# Editing a minibinder against a mycobacterial EthD domain-containing protein

Target, an EthD domain-containing protein from Mycobacterium: MPHAIMLAFTQPTSPESEEAFNDWYSNKHIRDLVTIPGVIAATRYEIAHDVETLPGVGGPEQKYLAIYEIEGETDADLESFAETLRNALTDGTADISVHLDMTRLGASLCLPLTERLERAATTETSPA

Starting binder: KKKKKKKKKKKKKKKEKQLKKILKHLKKVLQILKDMGDPNDPNAKFYRDFALYIAKELLKRAPKDSPIYKRAQELYKKLKNQ

Predicted complex (target, then binder):
């Protein structure tokens, strides 16, 4: 089974703060979070709002997404991680920034429902 | 006996270090809130609520007769009156 994940949907407080927001998030914040017990790995993404996925289908309104792979297999494990995260925020192990728009911050913990499914790779040129 | 006393002293020292770390972080959050300058900024509300949360955690964890507890009480009271 794949790891559980935490999704963090974020954006800067303004267009003017965006550069500082990205600098802080990419170079400080995400590295702090990876040090938290239970965090395995992390990757940041820019949400491609200008790319339409399906006609009439909207996405989240935030500009950025961070995906954290975390240890855990049950809801109880996720609650335990959430407590660990709250403690890290309480003592400053995980910091915050004035450039983060707290009014539009979204966060969710998720359990995997399937194995990781891969498209079969073509490793040779078949005559058919 | 000696091993148990040494372990208890080490645990007390580790807890005190953690409490000081939390207090330092609370002061940093309060400085962020002060530097924002506009109390009506929607983000100021979240920083105030975050500072309140940290202060409450200090009040739960710190010995009631400690300087850290007294400092957390002062900061908590100031935040509640905003």
């Amino acid at each position: 089974m794949p790891h559980a994940i935490m999704l963090a949907f974020t954006q800067p407080t303004s267009p003017e703060s965006e550069e500082a927001f990205n600098d802080w998030y990419s170079n400080k914040h995400i590295r702090d979070l990876v040090t938290i017990p239970g965090v395995i790995a992390a990757t940041r993404y820019e949400i491609a709002h200008d790319v339409e996925t399906l006609p009439g289908v909207g996405g989240p309104e935030q500009k950025y997404l961070a995906i954290y792979e975390i240890e855990g297999e049950t809801d109880a494990d996720l609650e335990s991680f959430a407590e660990t995260l709250r403690n890290a925020l309480t003592d400053g192990t995980a910091d915050i920034s004035v450039h983060l728009d707290m009014t539009r911050l979204g966060a969710s913990l998720c359990l995997p429902l399937t194995e990781r499914l891969e498209r079969a790779a073509t490793t040779e040129t078949s005559p058919a | 006996k000696k091993k148990k006393k040494k372990k208890k002293k080490k645990k007390k020292k580790k807890k005190e270090k953690q409490l000081k770390k939390i207090l330092k972080h609370l002061k940093k959050v309060l400085q962020i809130l002060k530097d924002m300058g506009d109390p009506n900024d929607p983000n100021a509300k979240f920083y105030r609520d975050f500072a309140l949360y940290i202060a409450k955690e200090l009040l739960k964890r710190a010995p009631k007769d400690s300087p850290i507890y007294k400092r957390a009480q002062e900061l908590y009271k100031k935040l509640k009156n905003q």

All structures and binding effects described here are predicted by computation, not measured.

## The helix end and loop at target residues 89–98

Q: What does H25N, in helix 1, do to the starting binder?

A: Computed binding goes up. Binder His25 hydrogen-bonds to the backbone of target Leu89 and rests against Asp91 and Gly92. Asn25 keeps these contacts and also bonds to the backbone of target Thr90, so a compact amide seems to suit this helix end. This variant becomes the parent sequence, on which further edits are made.

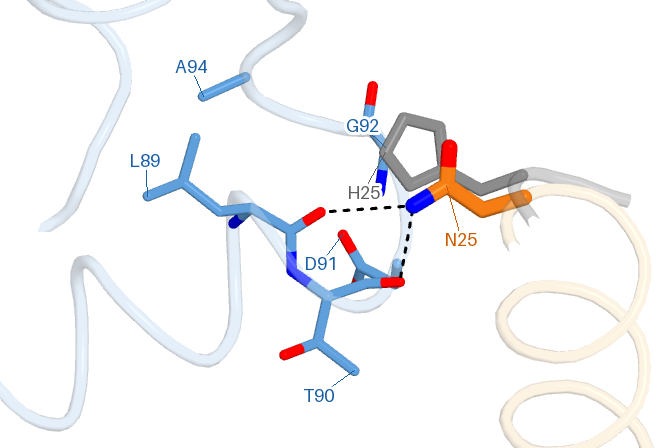
H25N beside target Leu89, Thr90, Asp91, Gly92 and Ala94, with the old side chain gray, the new one orange and the target's residues blue. Dashes in these pictures mark polar contacts in a single prediction; the discussion ignores those that don't recur across predictions.

Q: How does K21A+Y47F compare with the parent sequence?

A: It is expected to be a much weaker binder. Ala21 gives up the lysine's salt bridge to target Asp91 and hydrogen bond to Thr93, meeting target Thr13 in a shifted pose. Phe47 loses the tyrosine's packing against target Ile96 and Val98 and its backbone hydrogen bonds to Ser97 and Val98. Either edit could be responsible, and neither is kept.

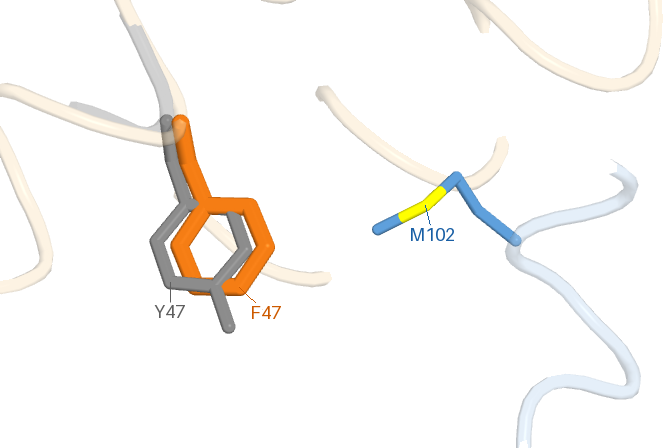
Y47F near target Met102, with the old binder laid onto the new pose.

Q: What follows from Y53V+I54Y in helix 2?

A: Computed binding goes down sharply, so the parent sequence stays. Binder Tyr53 only grazes target Arg86 and Thr90, while binder Ile54 sits against that threonine. The variant cannot be placed reliably on the target, so no new contacts explain the drop.

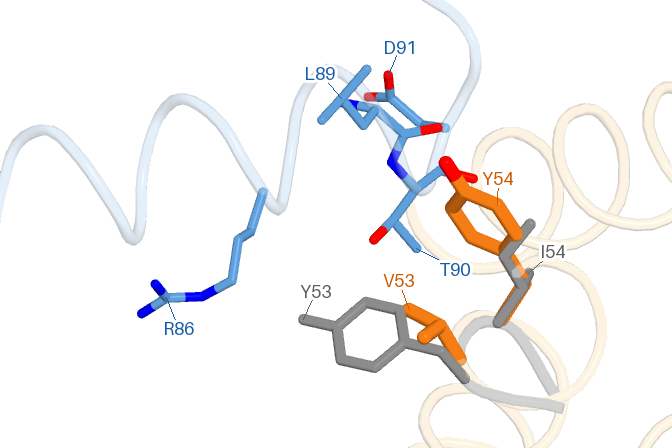
Y53V+I54Y laid onto the parent's pose, with target Arg86, Leu89, Thr90 and Asp91.

Q: Is Q18T+F50W expected to help or hurt?

A: It is expected to hurt, and is set aside. Binder Gln18 hydrogen-bonds to target Asp91, whereas Thr18 has no lasting contact. Binder Phe50 touches target Leu89 and Ile96, but Trp50 keeps only Ile96. The pose shifts, and binder Tyr47 leaves that isoleucine. The edits' effects cannot be separated.

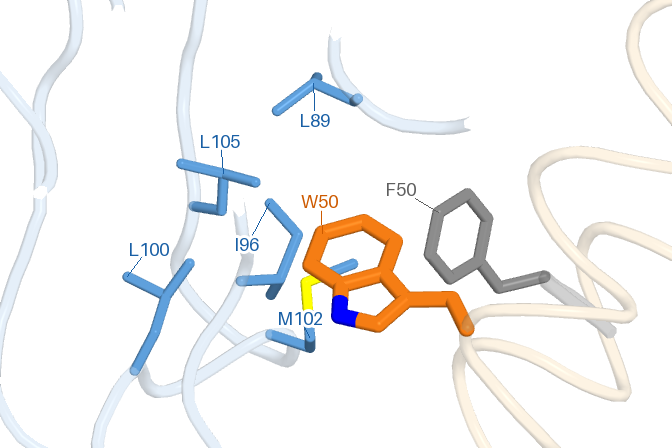
F50W with target Leu89, Ile96, Leu100, Met102 and Leu105.

Q: What happens with N25Y?

A: The modelled interaction gets much weaker. Tyr25 still lies against target Asp91 and Gly92 but loses the backbone bonds to Leu89 and Thr90, and binder Gln18 loses its bond to target Asp91. Packing apparently cannot replace these polar contacts, and Asn25 stays.

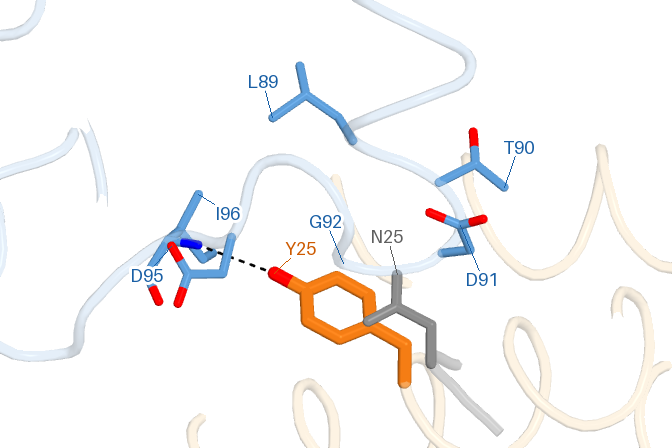
N25Y with target Leu89, Thr90, Asp91, Gly92, Asp95 and Ile96.

Q: How does Y47W, in helix 2, fare?

A: It is expected to enhance affinity, and joins the parent sequence. Trp47 gives up the tyrosine's backbone hydrogen bonds but lies across target Ile96, Ser97 and Val98. Covering this largely nonpolar stretch with a broad ring may be worth more than those bonds.

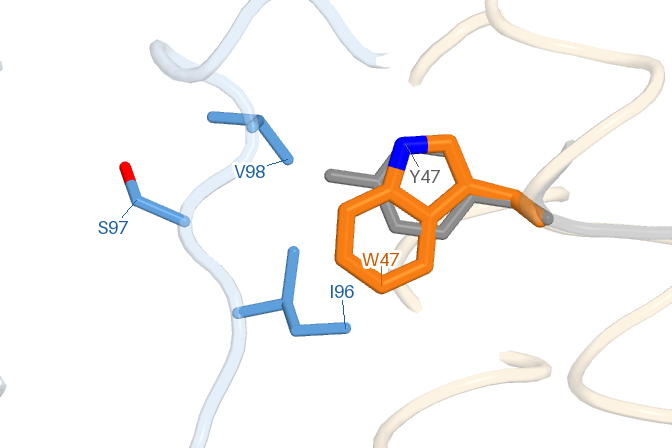
Y47W with target Ile96, Ser97 and Val98.

## Along the target from Leu89 to Thr103

Q: Which way does N43K move computed binding?

A: It goes down, and the edit is dropped. Binder Asn43 hydrogen-bonds to target Asp101 and the backbone of Met102, while Lys43 merely brushes target Thr13. A nearby aspartate does not guarantee that a lysine forms a salt bridge.

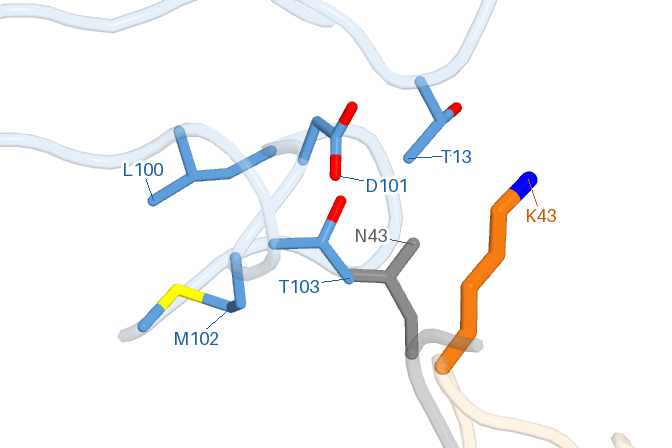
N43K with target Thr13, Leu100, Asp101, Met102 and Thr103.

Q: What is the effect of K21Y?

A: It is expected to reduce affinity greatly, so Lys21 remains. The lysine pairs with target Asp91 and hydrogen-bonds to Thr93, whereas the variant has no dependable placement. Tyrosine cannot supply a positive charge, which is a plausible cause.

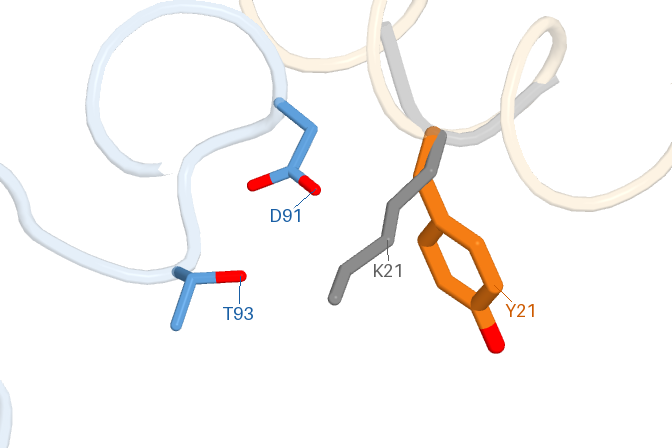
K21Y laid onto the parent's pose, with target Asp91 and Thr93.

Q: Where does N25Y+W47L leave the design?

A: The modelled interaction gets far weaker, and both edits are discarded. They remove the amide that bonds to target Leu89 and Thr90 and the ring that covers Ile96 to Val98, and the new pose is uncertain. N25Y is already damaging alone, so the leucine's share is unknown.

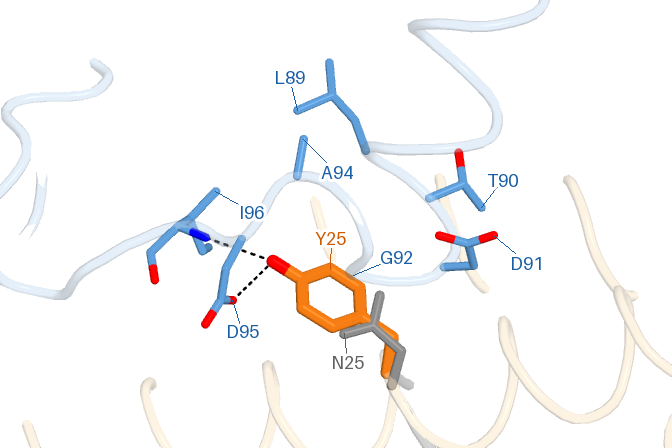
N25Y with target Leu89, Thr90, Asp91, Gly92, Ala94, Asp95 and Ile96.

Q: How does N25R compare with the parent sequence?

A: It is expected to be a weaker binder, and is not kept. Arg25 retains the backbone bond to target Leu89 but trades the one to Thr90 for Ala94. Binder Gln18 and Lys21 both lose their packing against target Asp91, suggesting that the long side chain disturbs its neighbours.

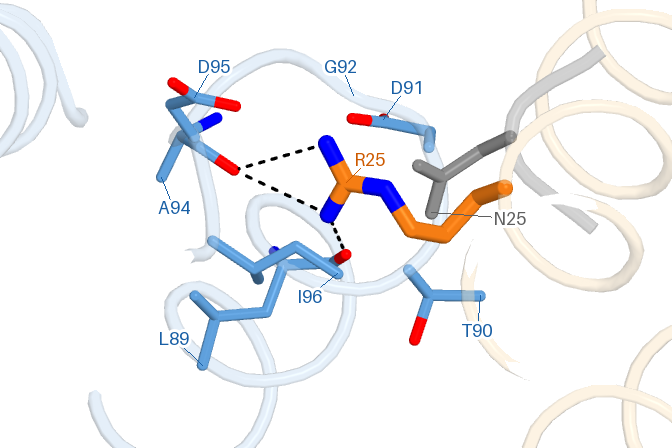
N25R with target Leu89, Thr90, Asp91, Gly92, Ala94, Asp95 and Ile96.

Q: What does W47H do?

A: Computed binding goes down. His47 only skims target Ile96, Ser97, Val98 and Met102. Its smaller, more polar ring probably covers the loop less well than that of Trp47, which stays.

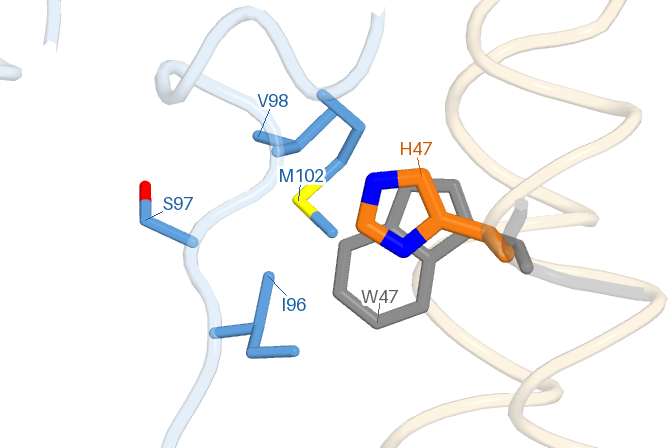
W47H with target Ile96, Ser97, Val98 and Met102.

Q: Is P42Q+W47V expected to help or hurt?

A: It is expected to hurt badly, and is left behind. Binder Pro42 has only a glancing contact with target Thr103, while binder Trp47 spans target Ile96 to Val98. Losing the ring is the likelier cause, but the edits come together and yield no trustworthy pose.

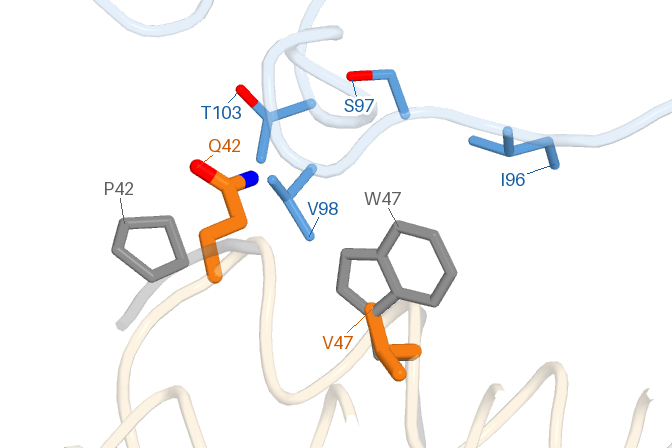
P42Q+W47V laid onto the parent's pose, with target Ile96, Ser97, Val98 and Thr103.

Q: What comes of N25I?

A: Computed binding goes down steeply, so Asn25 is retained. Ile25 touches target Thr90, Asp91 and Gly92, but its side chain cannot make the asparagine's hydrogen bonds. Binder Gln18 and Lys21 also lose contacts with target Asp91. New contacts, from binder Lys28 to target Ile96 and binder Trp47 to target Met102, apparently do not compensate.

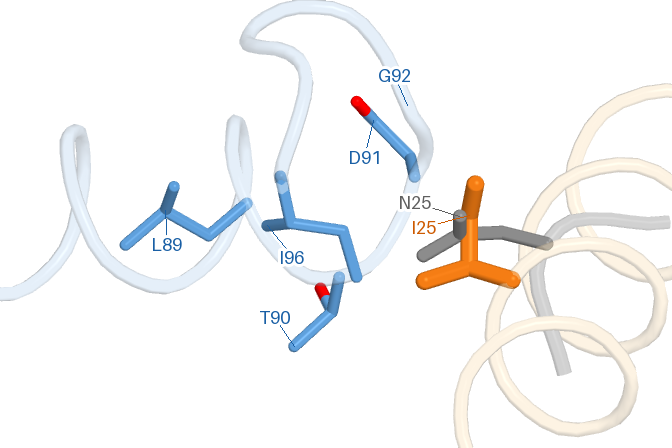
N25I with target Leu89, Thr90, Asp91, Gly92 and Ile96.

## The target's Asp101–Met102 patch and the surrounding binder

Q: How does N43Q+F46W, in helix 2, fare?

A: The modelled interaction gets stronger, and both edits enter the parent sequence. Gln43 preserves the asparagine's bonds to target Asp101 and the Met102 backbone. Trp46, like Phe46, rests on target Ile96 and Met102, while binder Phe50 loses contact with that isoleucine. A larger ring may bury more surface, but the contacts do not explain the gain, and neither edit can be credited alone.

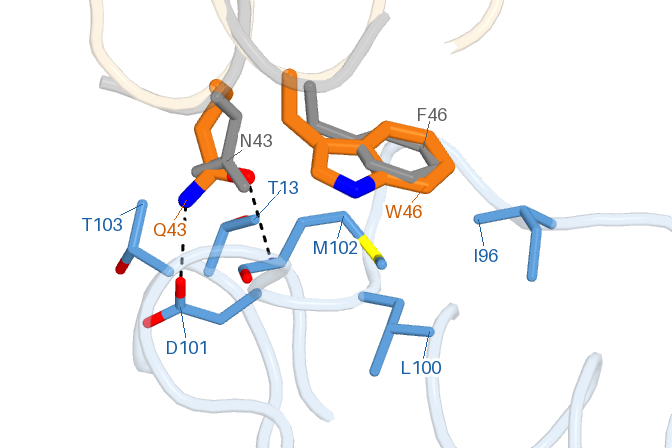
N43Q+F46W with target Thr13, Ile96, Leu100, Asp101, Met102 and Thr103.

Q: What is the effect of I68V in helix 3?

A: Computed binding is about unchanged. Neither side chain makes lasting contact with the target, and the parent sequence keeps Ile68.

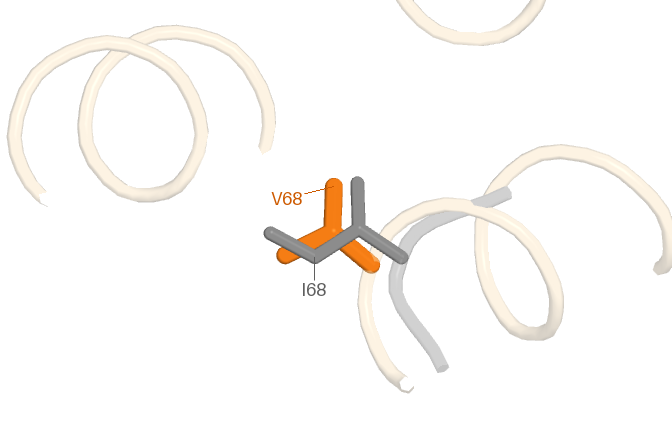
I68V, with no target residue close enough to draw.

Q: What happens with Q43F?

A: It is expected to reduce affinity, so Gln43 stays. Phe43 lies against target Thr13, Asp101 and Thr103 but forfeits the hydrogen bonds to Asp101 and Met102. Together with N43K, this suggests a preference for an amide.

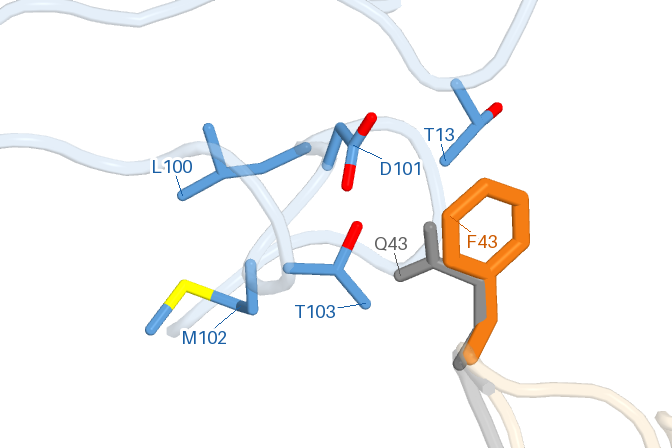
Q43F with target Thr13, Leu100, Asp101, Met102 and Thr103.

Q: What does K6L+E16L, in helix 1, do?

A: The modelled interaction stays about the same. Neither position engages the target steadily before or after, and the edits are not carried forward.

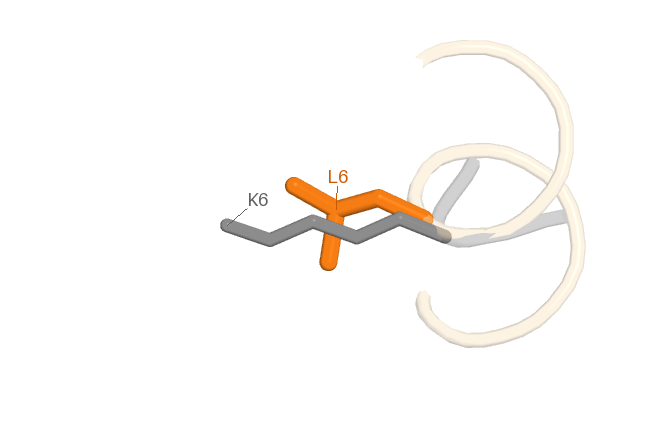
K6L, with no target residue close enough to draw.

## The whole interface

The best design carries H25N+N43Q+F46W+Y47W. It has a confidently predicted interface and is expected to be a much stronger binder than the start.

Final binder: KKKKKKKKKKKKKKKEKQLKKILKNLKKVLQILKDMGDPNDPQAKWWRDFALYIAKELLKRAPKDSPIYKRAQELYKKLKNQ

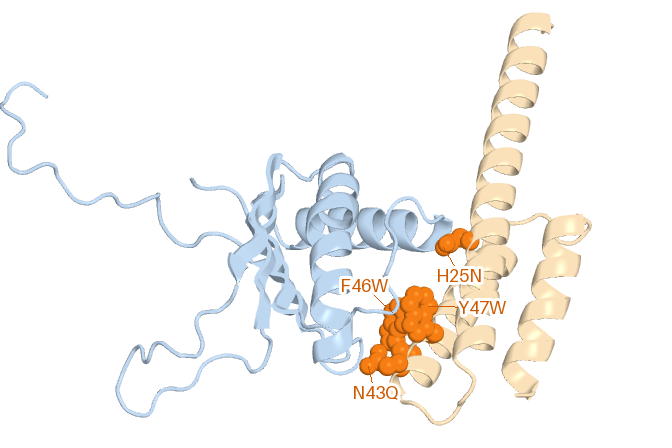
The final complex, with the target pale blue, the binder pale orange and side chains that differ from the start as orange spheres.

On binder helix 1, the predictions favor polar side chains around the end of the target's helix. Asn25 bonds to the backbone of target Leu89 and Thr90, binder Lys21 meets target Asp91 and Thr93, and binder Gln18 bonds to that same aspartate.

On helix 2, they favor an amide at position 43 for target Asp101 and Met102, and tryptophan at 47 across target Ile96 to Val98. An aromatic ring at 46 covers target Ile96 and Met102, although tryptophan there is tested only alongside Gln43. Binder Ile22, Ile32, Phe50, Ile54, Glu57 and Arg61 complete the interface, but none is edited alone.

The predictions argue against long, bulky or nonpolar replacements at binder position 25, tyrosine at 21, lysine or phenylalanine at 43, and small side chains at 47. The edits tried away from the interface leave computed binding about where it is.